Nanobody mutations against a TIGR02530 family flagellar protein

The target is a TIGR02530 family flagellar biosynthesis protein from Sporolactobacillaceae, possibly one domain of it, and the binder is a 121-residue nanobody.

Target sequence: MFAQALAAQAGTPLKISKHAQARIAERDIEIKPEQWRAIYEKLNEAKAMGIREPLVLTKDKAIVVSAKNDTVITVMNRSEAKTHIFSNIDGAILLDD

Starting nanobody: QVQLQESGGGVVGPGGSLRLACAFSGRTSSILAMAWFRQTPGEERDFVAAITLDDGFTSYGDFVEGRFTITRDNAKNTVNLQMNFLKPEDTADYYCAAFALRTSSIASFYWGQGTQVTVSS

The site on the target includes a helical face (Lys42, Glu45, Ala46, Met49), neighboring Ile51, and a stretch from Lys82 that passes through a loop into a strand (Ala92 to Leu94). The nanobody starts out meeting it through CDR3, its third binding loop. Residues are numbered sequentially along each chain, not by an antibody scheme.

All structures here are models, and every effect on binding is predicted from them rather than measured. Each mutant is built on, and compared with, the best design so far, called the template.

What happens when the binder changes phenylalanine 99 to methionine and phenylalanine 109 to proline? In CDR3, Phe99 lies against target Gly91 and Ala92, while Phe109 grazes Ile89 and Asp90. Computed binding holds about level, and the template stays. Met99 reaches target Ile89 and Gly91, Pro109 meets Ile89, and binder Ala33 and Phe47 gain contact with target Phe86. These gains may offset the loss of the two rings.

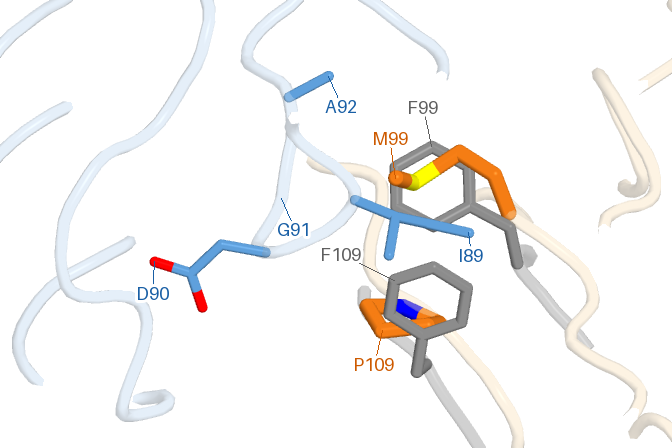
Phenylalanine 99 to methionine and phenylalanine 109 to proline near target Ile89 to Ala92, with old side chains gray, new ones orange and target residues blue. The close-ups each come from a single predicted structure, whose polar contacts are dashed; some don't hold up in repeat predictions, and the text doesn't count them.

How does the nanobody take threonine 103 to lysine with isoleucine 106 to tyrosine? Thr103 only brushes target Met49, whereas Ile106 nestles against Glu45, Ala46 and Met49. The mutant scores far below the template and cannot be placed reliably on the target. Tyrosine may be too bulky for that helical patch, though the lysine could contribute.

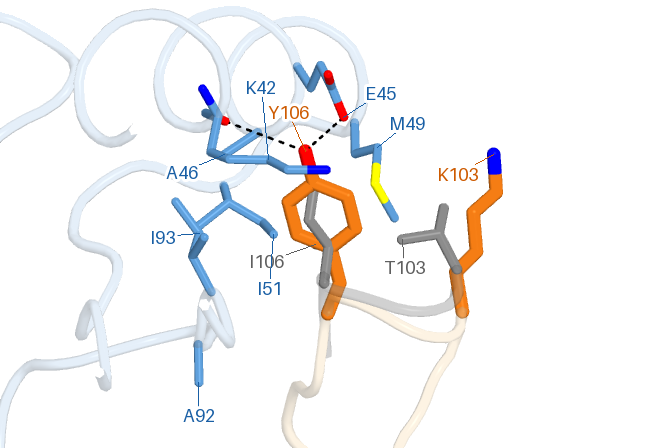
Isoleucine 106 to tyrosine and threonine 103 to lysine, with target Glu45, Ala46 and Met49.

What about serine 29 to glutamate and serine 105 to aspartate? Ser29, in CDR1, has no lasting target contact. Ser105 hydrogen bonds to target Lys42 and pairs its backbone with that of Leu94. Computed binding goes up, and this mutant becomes the template. Asp105 keeps the backbone pairing and forms a salt bridge with Lys42, although it sits near the target's similarly charged Glu45. Binder Ala33, Phe47 and Ala50 also meet target Phe86. The salt bridge may help, but Glu29 cannot be ruled out, even though it makes no steady contact.

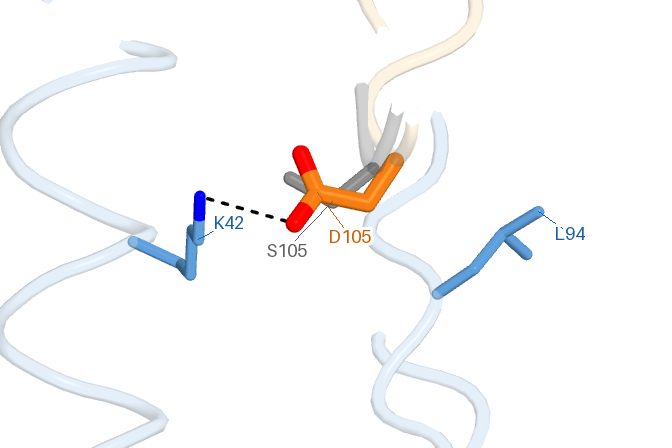
Serine 105 to aspartate, with target Lys42 and Leu94.

What comes of isoleucine 106 to leucine and serine 108 to asparagine? Binder Ile106 rests on the target helix, and Ser108 sits against target Ile51. Computed binding drops steeply, and the model finds no dependable pose. Leucine matches isoleucine in size but branches differently, and asparagine is larger than serine, so either could spoil a close fit.

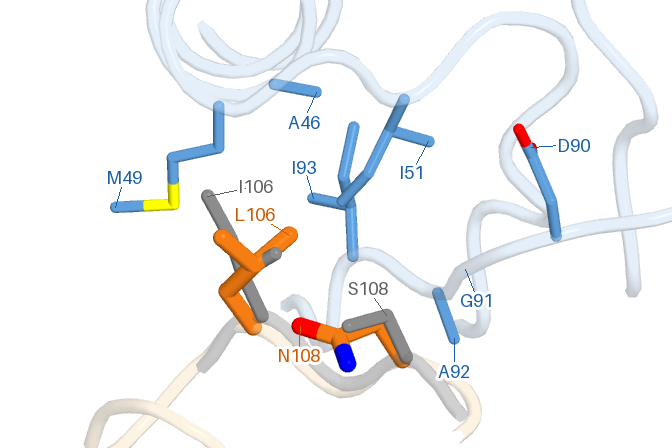
Isoleucine 106 to leucine and serine 108 to asparagine, with target Ala46, Met49 and Ile51.

Where do phenylalanine 99 to leucine and aspartate 105 to serine lead? Binder Phe99 covers target Gly91 and Ala92, and Asp105 holds the salt bridge to Lys42. The mutant scores above the template and replaces it, with Glu29 carried along. Leu99 touches only Gly91, while the restored Ser105 hydrogen bonds to Lys42 and keeps the Leu94 backbone pairing. The salt bridge is evidently dispensable. Leucine may fit better, or removing a negative charge near target Glu45 may help.

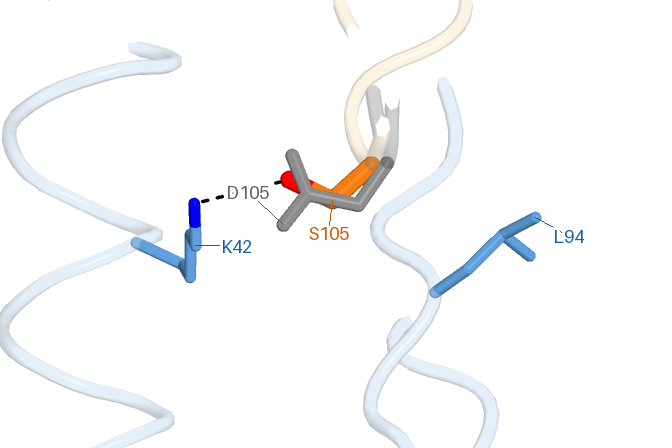
Aspartate 105 to serine, with target Lys42 and Leu94.

How do serine 59 to asparagine and phenylalanine 109 to aspartate fare? Ser59, in CDR2, hydrogen bonds to the backbone of target Thr83, and Phe109 now leans on target Asp90. Computed binding goes down sharply. Asn59 touches Thr83 without the hydrogen bond, and Asp109 meets Ile89 and Asp90. Repulsion between the two aspartates is a plausible cost, and a new hydrogen bond from binder Arg102 to the backbone of target Met49 does not make up the loss.

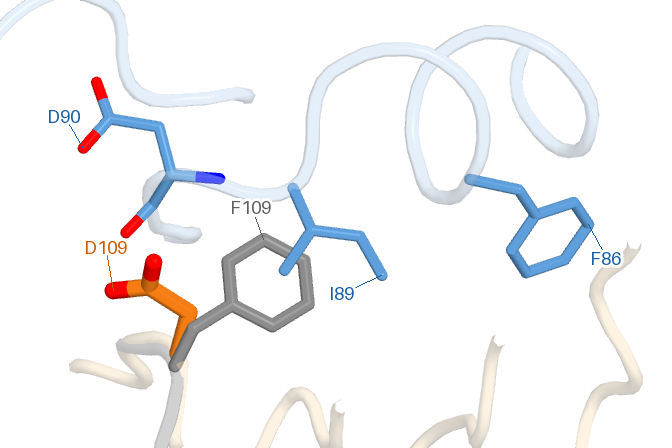
Phenylalanine 109 to aspartate, with target Phe86, Ile89 and Asp90.

What follows from alanine 50 to proline and serine 59 to proline, both in CDR2? Ala50 touches target Phe86, and Ser59 has its hydrogen bond to Thr83. Up goes computed binding, and both prolines enter the template. Pro59 has no steady target contact, but Pro50 and the binder's framework residues Phe47 and Phe63 gather on target Ile85, while binder Leu101 reaches Leu94. Contacts with target Phe86 and Lys82 are lost. The rigid prolines may favor this hydrophobic cluster around Ile85, though their separate roles are unknown.

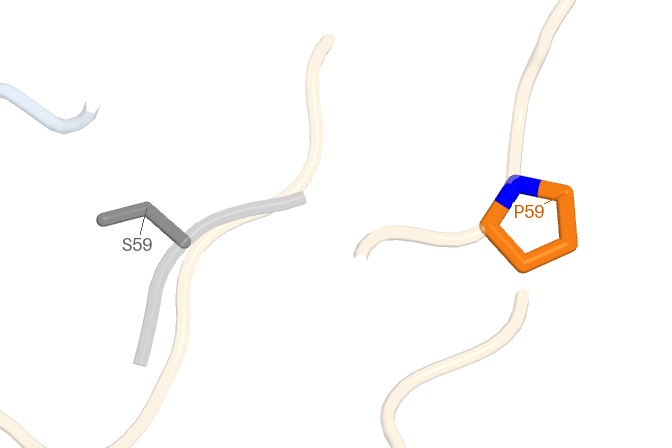
Serine 59 to proline, with the old binder laid onto the new pose and no target residue close enough to draw.

What is the effect of arginine 102 to lysine with phenylalanine 109 to glycine? Binder Arg102 lies along target Met49, and Phe109 against Asp90. This mutant lands far below the template. Lys102 hardly reaches Met49, and Gly109 offers a backbone hydrogen bond to Asp90 but no side chain. Binder Phe47 and Phe63 leave target Ile85 as contacts return to Phe86. Thinner packing and a more flexible CDR3 may both be costly.

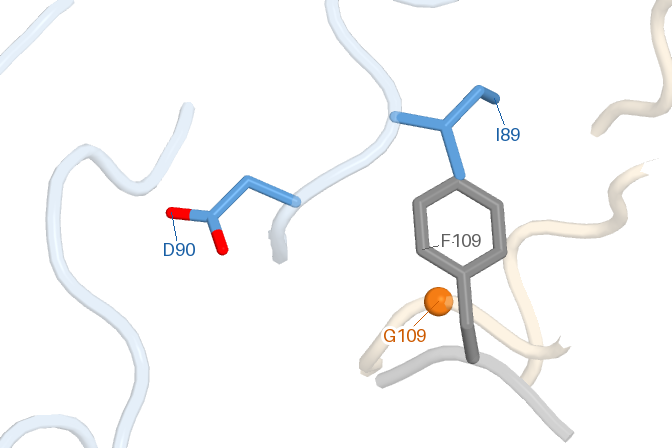
Phenylalanine 109 to glycine, with target Ile89 and Asp90.

And leucine 32 to valine with serine 108 to tyrosine? Leu32, in CDR1, touches target Leu94, and Ser108 adjoins Ile51. Computed binding falls a long way, with no trustworthy placement of the nanobody. A tyrosine ring probably lacks room where serine fits, and the shorter valine may also fall short of Leu94.

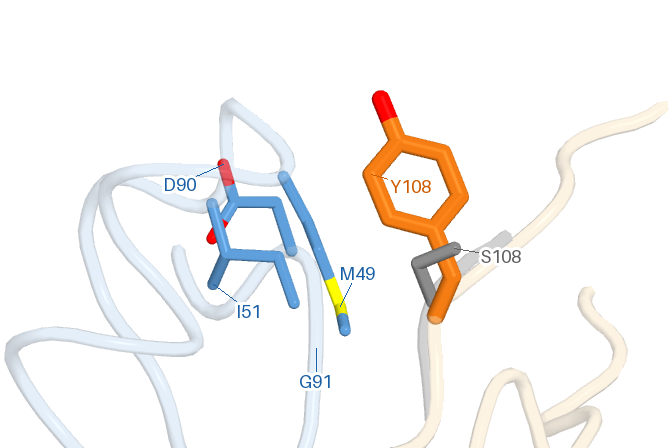
Serine 108 to tyrosine, with target Met49, Ile51, Asp90 and Gly91.

What do serine 105 to valine and isoleucine 106 to arginine do? These binder neighbors hold, respectively, the hydrogen bond to target Lys42 and the patch around Ala46 and Met49. The mutant scores well below the template, and its pose is uncertain. Valine has no hydroxyl to offer Lys42, and arginine brings a long, charged chain to a largely nonpolar spot, which seems the bigger disruption.

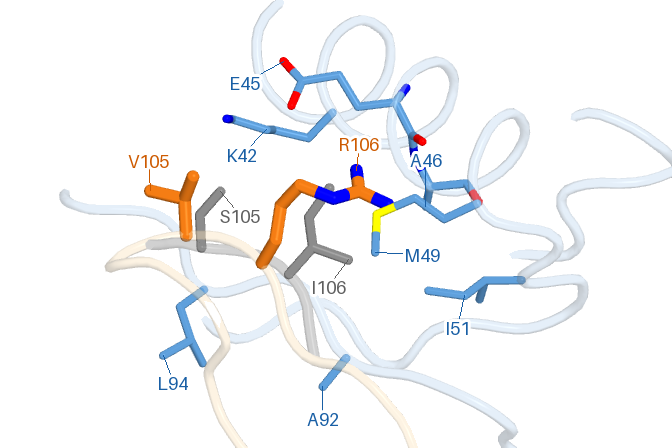
Isoleucine 106 to arginine and serine 105 to valine, laid onto the earlier design's pose, with target Lys42, Glu45, Ala46 and Met49.

How does leucine 32 to tyrosine combine with serine 105 to threonine? Binder Leu32 touches target Leu94, and Ser105 bonds to Lys42 and the Leu94 backbone. Computed binding goes down. Tyr32 still meets Leu94, and Thr105 keeps serine's hydrogen bonds while pressing on Lys42. Since those interactions survive, the contacts do not explain the decline.

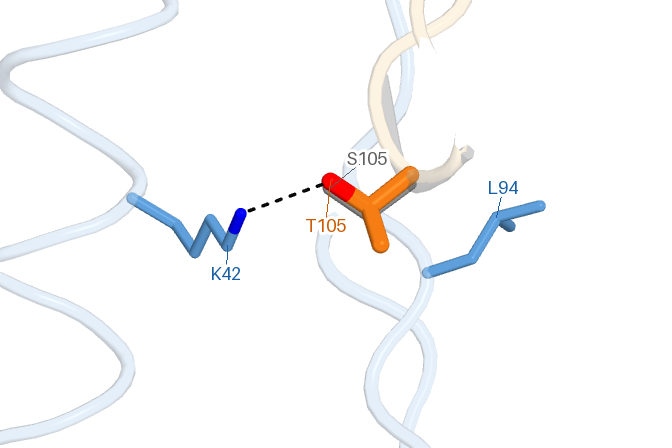
Serine 105 to threonine, with target Lys42 and Leu94.

What results from alanine 107 to lysine and phenylalanine 109 to tryptophan? Binder Ala107 pairs its backbone with target Ala92, and Phe109 rests on Asp90. The outcome is a large fall in computed binding. Lys107 keeps the pairing and reaches Leu94, while Trp109 stays on Asp90 and hydrogen bonds to the Ile89 backbone. However, the pose shifts: binder Phe47 and Phe63 lose target Ile85, and Leu101 loses Leu94. The larger side chains seem to gain local contacts at the expense of the wider fit.

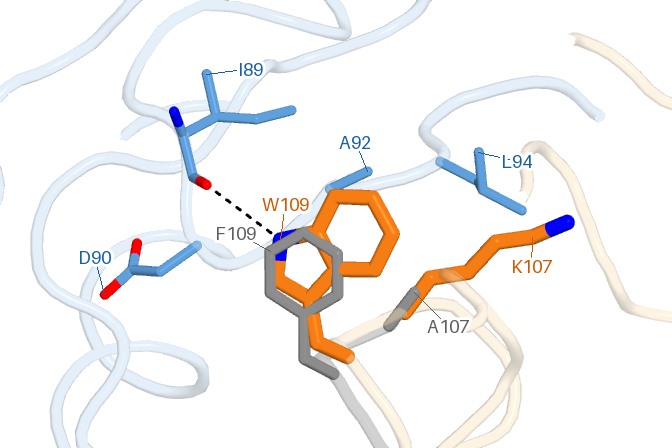
Alanine 107 to lysine and phenylalanine 109 to tryptophan, with target Ile89, Asp90, Ala92 and Leu94.

What if the mutations are proline 50 to phenylalanine and phenylalanine 109 to isoleucine? Binder Pro50 sits on target Ile85, and Phe109 on Asp90. The mutant scores much lower than the template. Ile109 touches Ile89 and Asp90 and bonds to the Asp90 backbone, but Phe50 finds no stable partner. Binder Phe47, Phe63 and Leu99 lose target Ser87, Ile85 and Gly91, respectively. A large ring may not fit the cluster that compact proline joins.

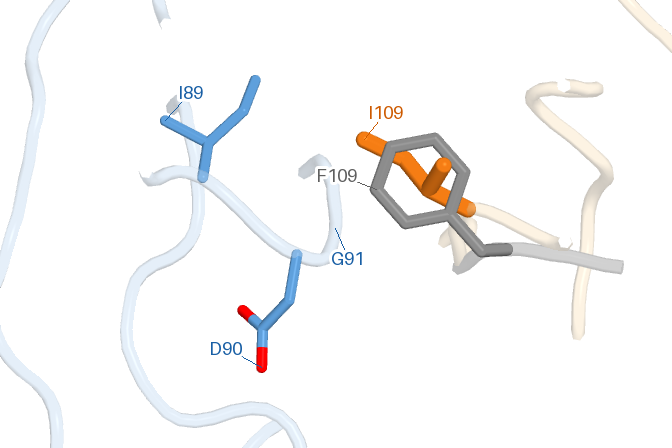
Phenylalanine 109 to isoleucine, with target Ile89, Asp90 and Gly91.

How does the design respond to leucine 99 to phenylalanine and isoleucine 106 to serine? Binder Leu99 touches target Gly91, and Ile106 spans Glu45, Ala46 and Met49. Computed binding sinks heavily, and no convincing pose emerges. Earlier designs dock with Phe99, so the lost pose more likely reflects small, polar serine leaving the helical patch uncovered.

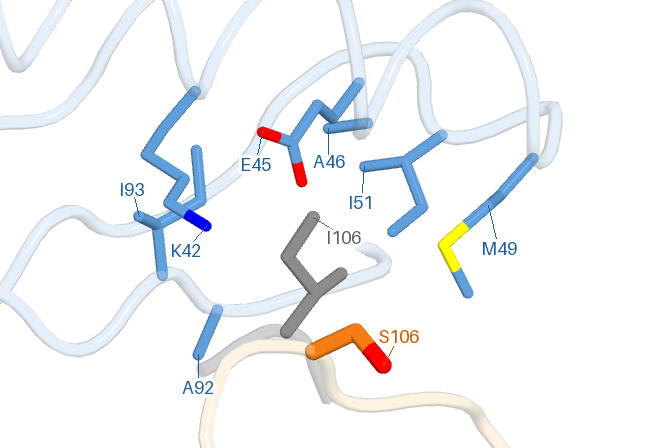
Isoleucine 106 to serine, laid onto the earlier design's pose, with target Glu45, Ala46 and Met49.

And if leucine 99 to phenylalanine comes with serine 105 to threonine? Binder Leu99 lies over target Gly91, and Ser105 bonds to Lys42 and Leu94. This pair scores far below the template. Phe99 regains Ala92 and Thr105 preserves the hydrogen bonds, yet binder Phe47 and Phe63 come away from target Ile85, and Phe47 from Ser87. The earlier Thr105 mutant falls less, hinting that the ring at 99 unsettles these framework contacts.

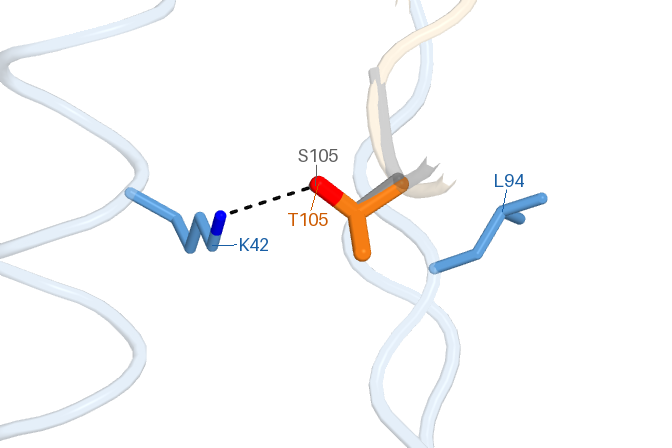
Serine 105 to threonine, with target Lys42 and Leu94.

What becomes of proline 50 to tyrosine with leucine 101 to isoleucine? Binder Pro50 contacts target Ile85, and Leu101 contacts Leu94. Computed binding goes down substantially. Ile101 keeps Leu94, but Tyr50 merely skims His84 and Phe86. Binder Phe57 gains target Lys82 and Thr83, while Phe63 loses Ile85 and Thr103 loses Met49. As with phenylalanine, an aromatic residue at 50 appears to disturb the Ile85 cluster.

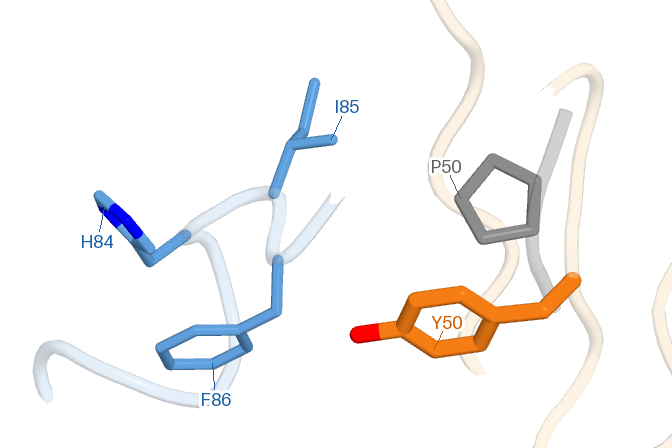
Proline 50 to tyrosine, with target His84, Ile85 and Phe86.

How do threonine 103 to leucine and serine 105 to isoleucine turn out? Binder Thr103 now rests against target Met49, and Ser105 hydrogen bonds to Lys42. The mutant scores below the template. Leu103 keeps Met49, and Ile105 touches Lys42 and Leu94 with its backbone pairing intact. Losing the hydrogen bond to Lys42 may matter, but threonine retains it and also appears in lower-scoring mutants, so bulk at 105 could count too.

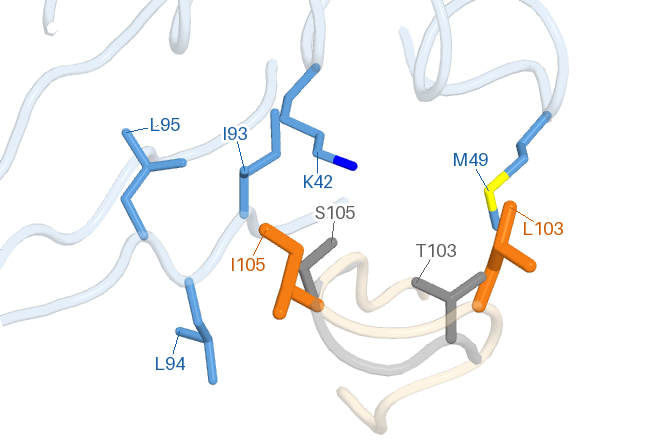
Serine 105 to isoleucine and threonine 103 to leucine, with target Lys42, Met49 and Leu94.

What happens with leucine 99 to aspartate and serine 108 to aspartate? Binder Leu99 meets target Gly91, and Ser108 meets Ile51. Computed binding plunges, leaving the pose unresolved. Both mutations put charge against nonpolar surface in the vicinity of target Asp90, so shedding water and like-charge repulsion could each exact a price.

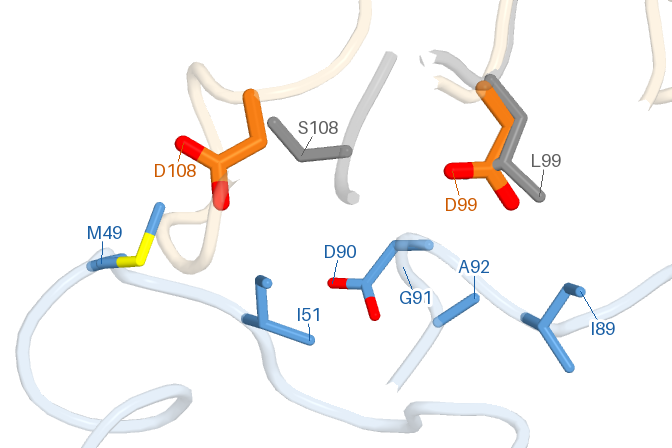
Leucine 99 to aspartate and serine 108 to aspartate, laid onto the earlier design's pose, with target Ile51, Asp90 and Gly91.

What about leucine 99 to tyrosine and serine 108 to histidine? The old binder side chains are again those against target Gly91 and Ile51. The mutant scores far below the template, without a credible docked structure. The two rings probably crowd the interface. Every larger residue tried at 108 accompanies a lost pose, though always alongside another mutation.

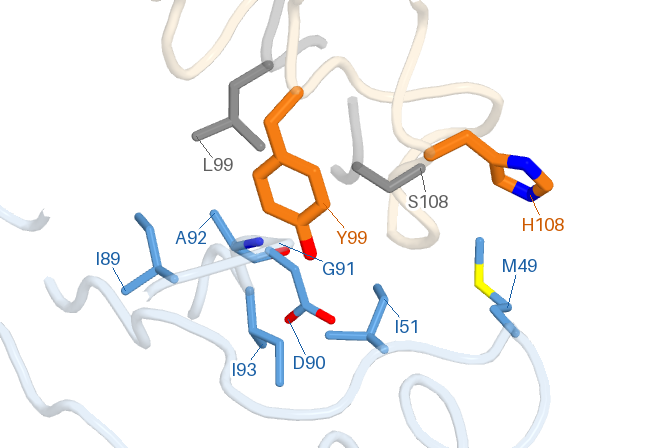
Leucine 99 to tyrosine and serine 108 to histidine, laid onto the earlier design's pose, with target Met49, Ile51 and Gly91.

The best design overall is the template with the two CDR2 prolines. It carries serine 29 to glutamate, alanine 50 to proline, serine 59 to proline and phenylalanine 99 to leucine. Its computed binding is far above that of the start, and its interface is modelled with confidence.

Final nanobody: QVQLQESGGGVVGPGGSLRLACAFSGRTESILAMAWFRQTPGEERDFVAPITLDDGFTPYGDFVEGRFTITRDNAKNTVNLQMNFLKPEDTADYYCAALALRTSSIASFYWGQGTQVTVSS

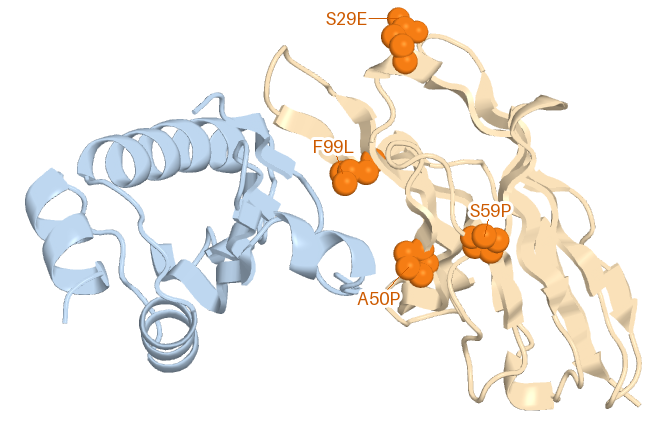
The whole final complex, with the target pale blue, the binder pale orange and the side chains that differ from the start as orange spheres.

What does this target want from a binder? The predictions favor a CDR3 that pairs its backbone with target Ala92 and Leu94 through small residues, Ala107 and Ser105, with the serine also bonding to Lys42. They favor isoleucine at 106 on target Glu45, Ala46 and Met49, and little serine at 108 beside Ile51. Around this core, binder Arg102 and Thr103 cover target Met49, Leu32 and Leu101 cover Leu94, Leu99 meets Gly91, and Phe109 rests on Asp90. A second hydrophobic patch, target Ile85, suits compact Pro50 with framework Phe47 and Phe63, in a design that also carries Pro59.

Because the mutations come in pairs, these preferences are inferences. The predictions argue against replacing binder Ile106, enlarging 105, 107 or 108 with bulky groups, placing aromatic rings at 50, or bringing negative charge near target Asp90. They also disfavor new local contacts that come at the cost of the Ile85 cluster.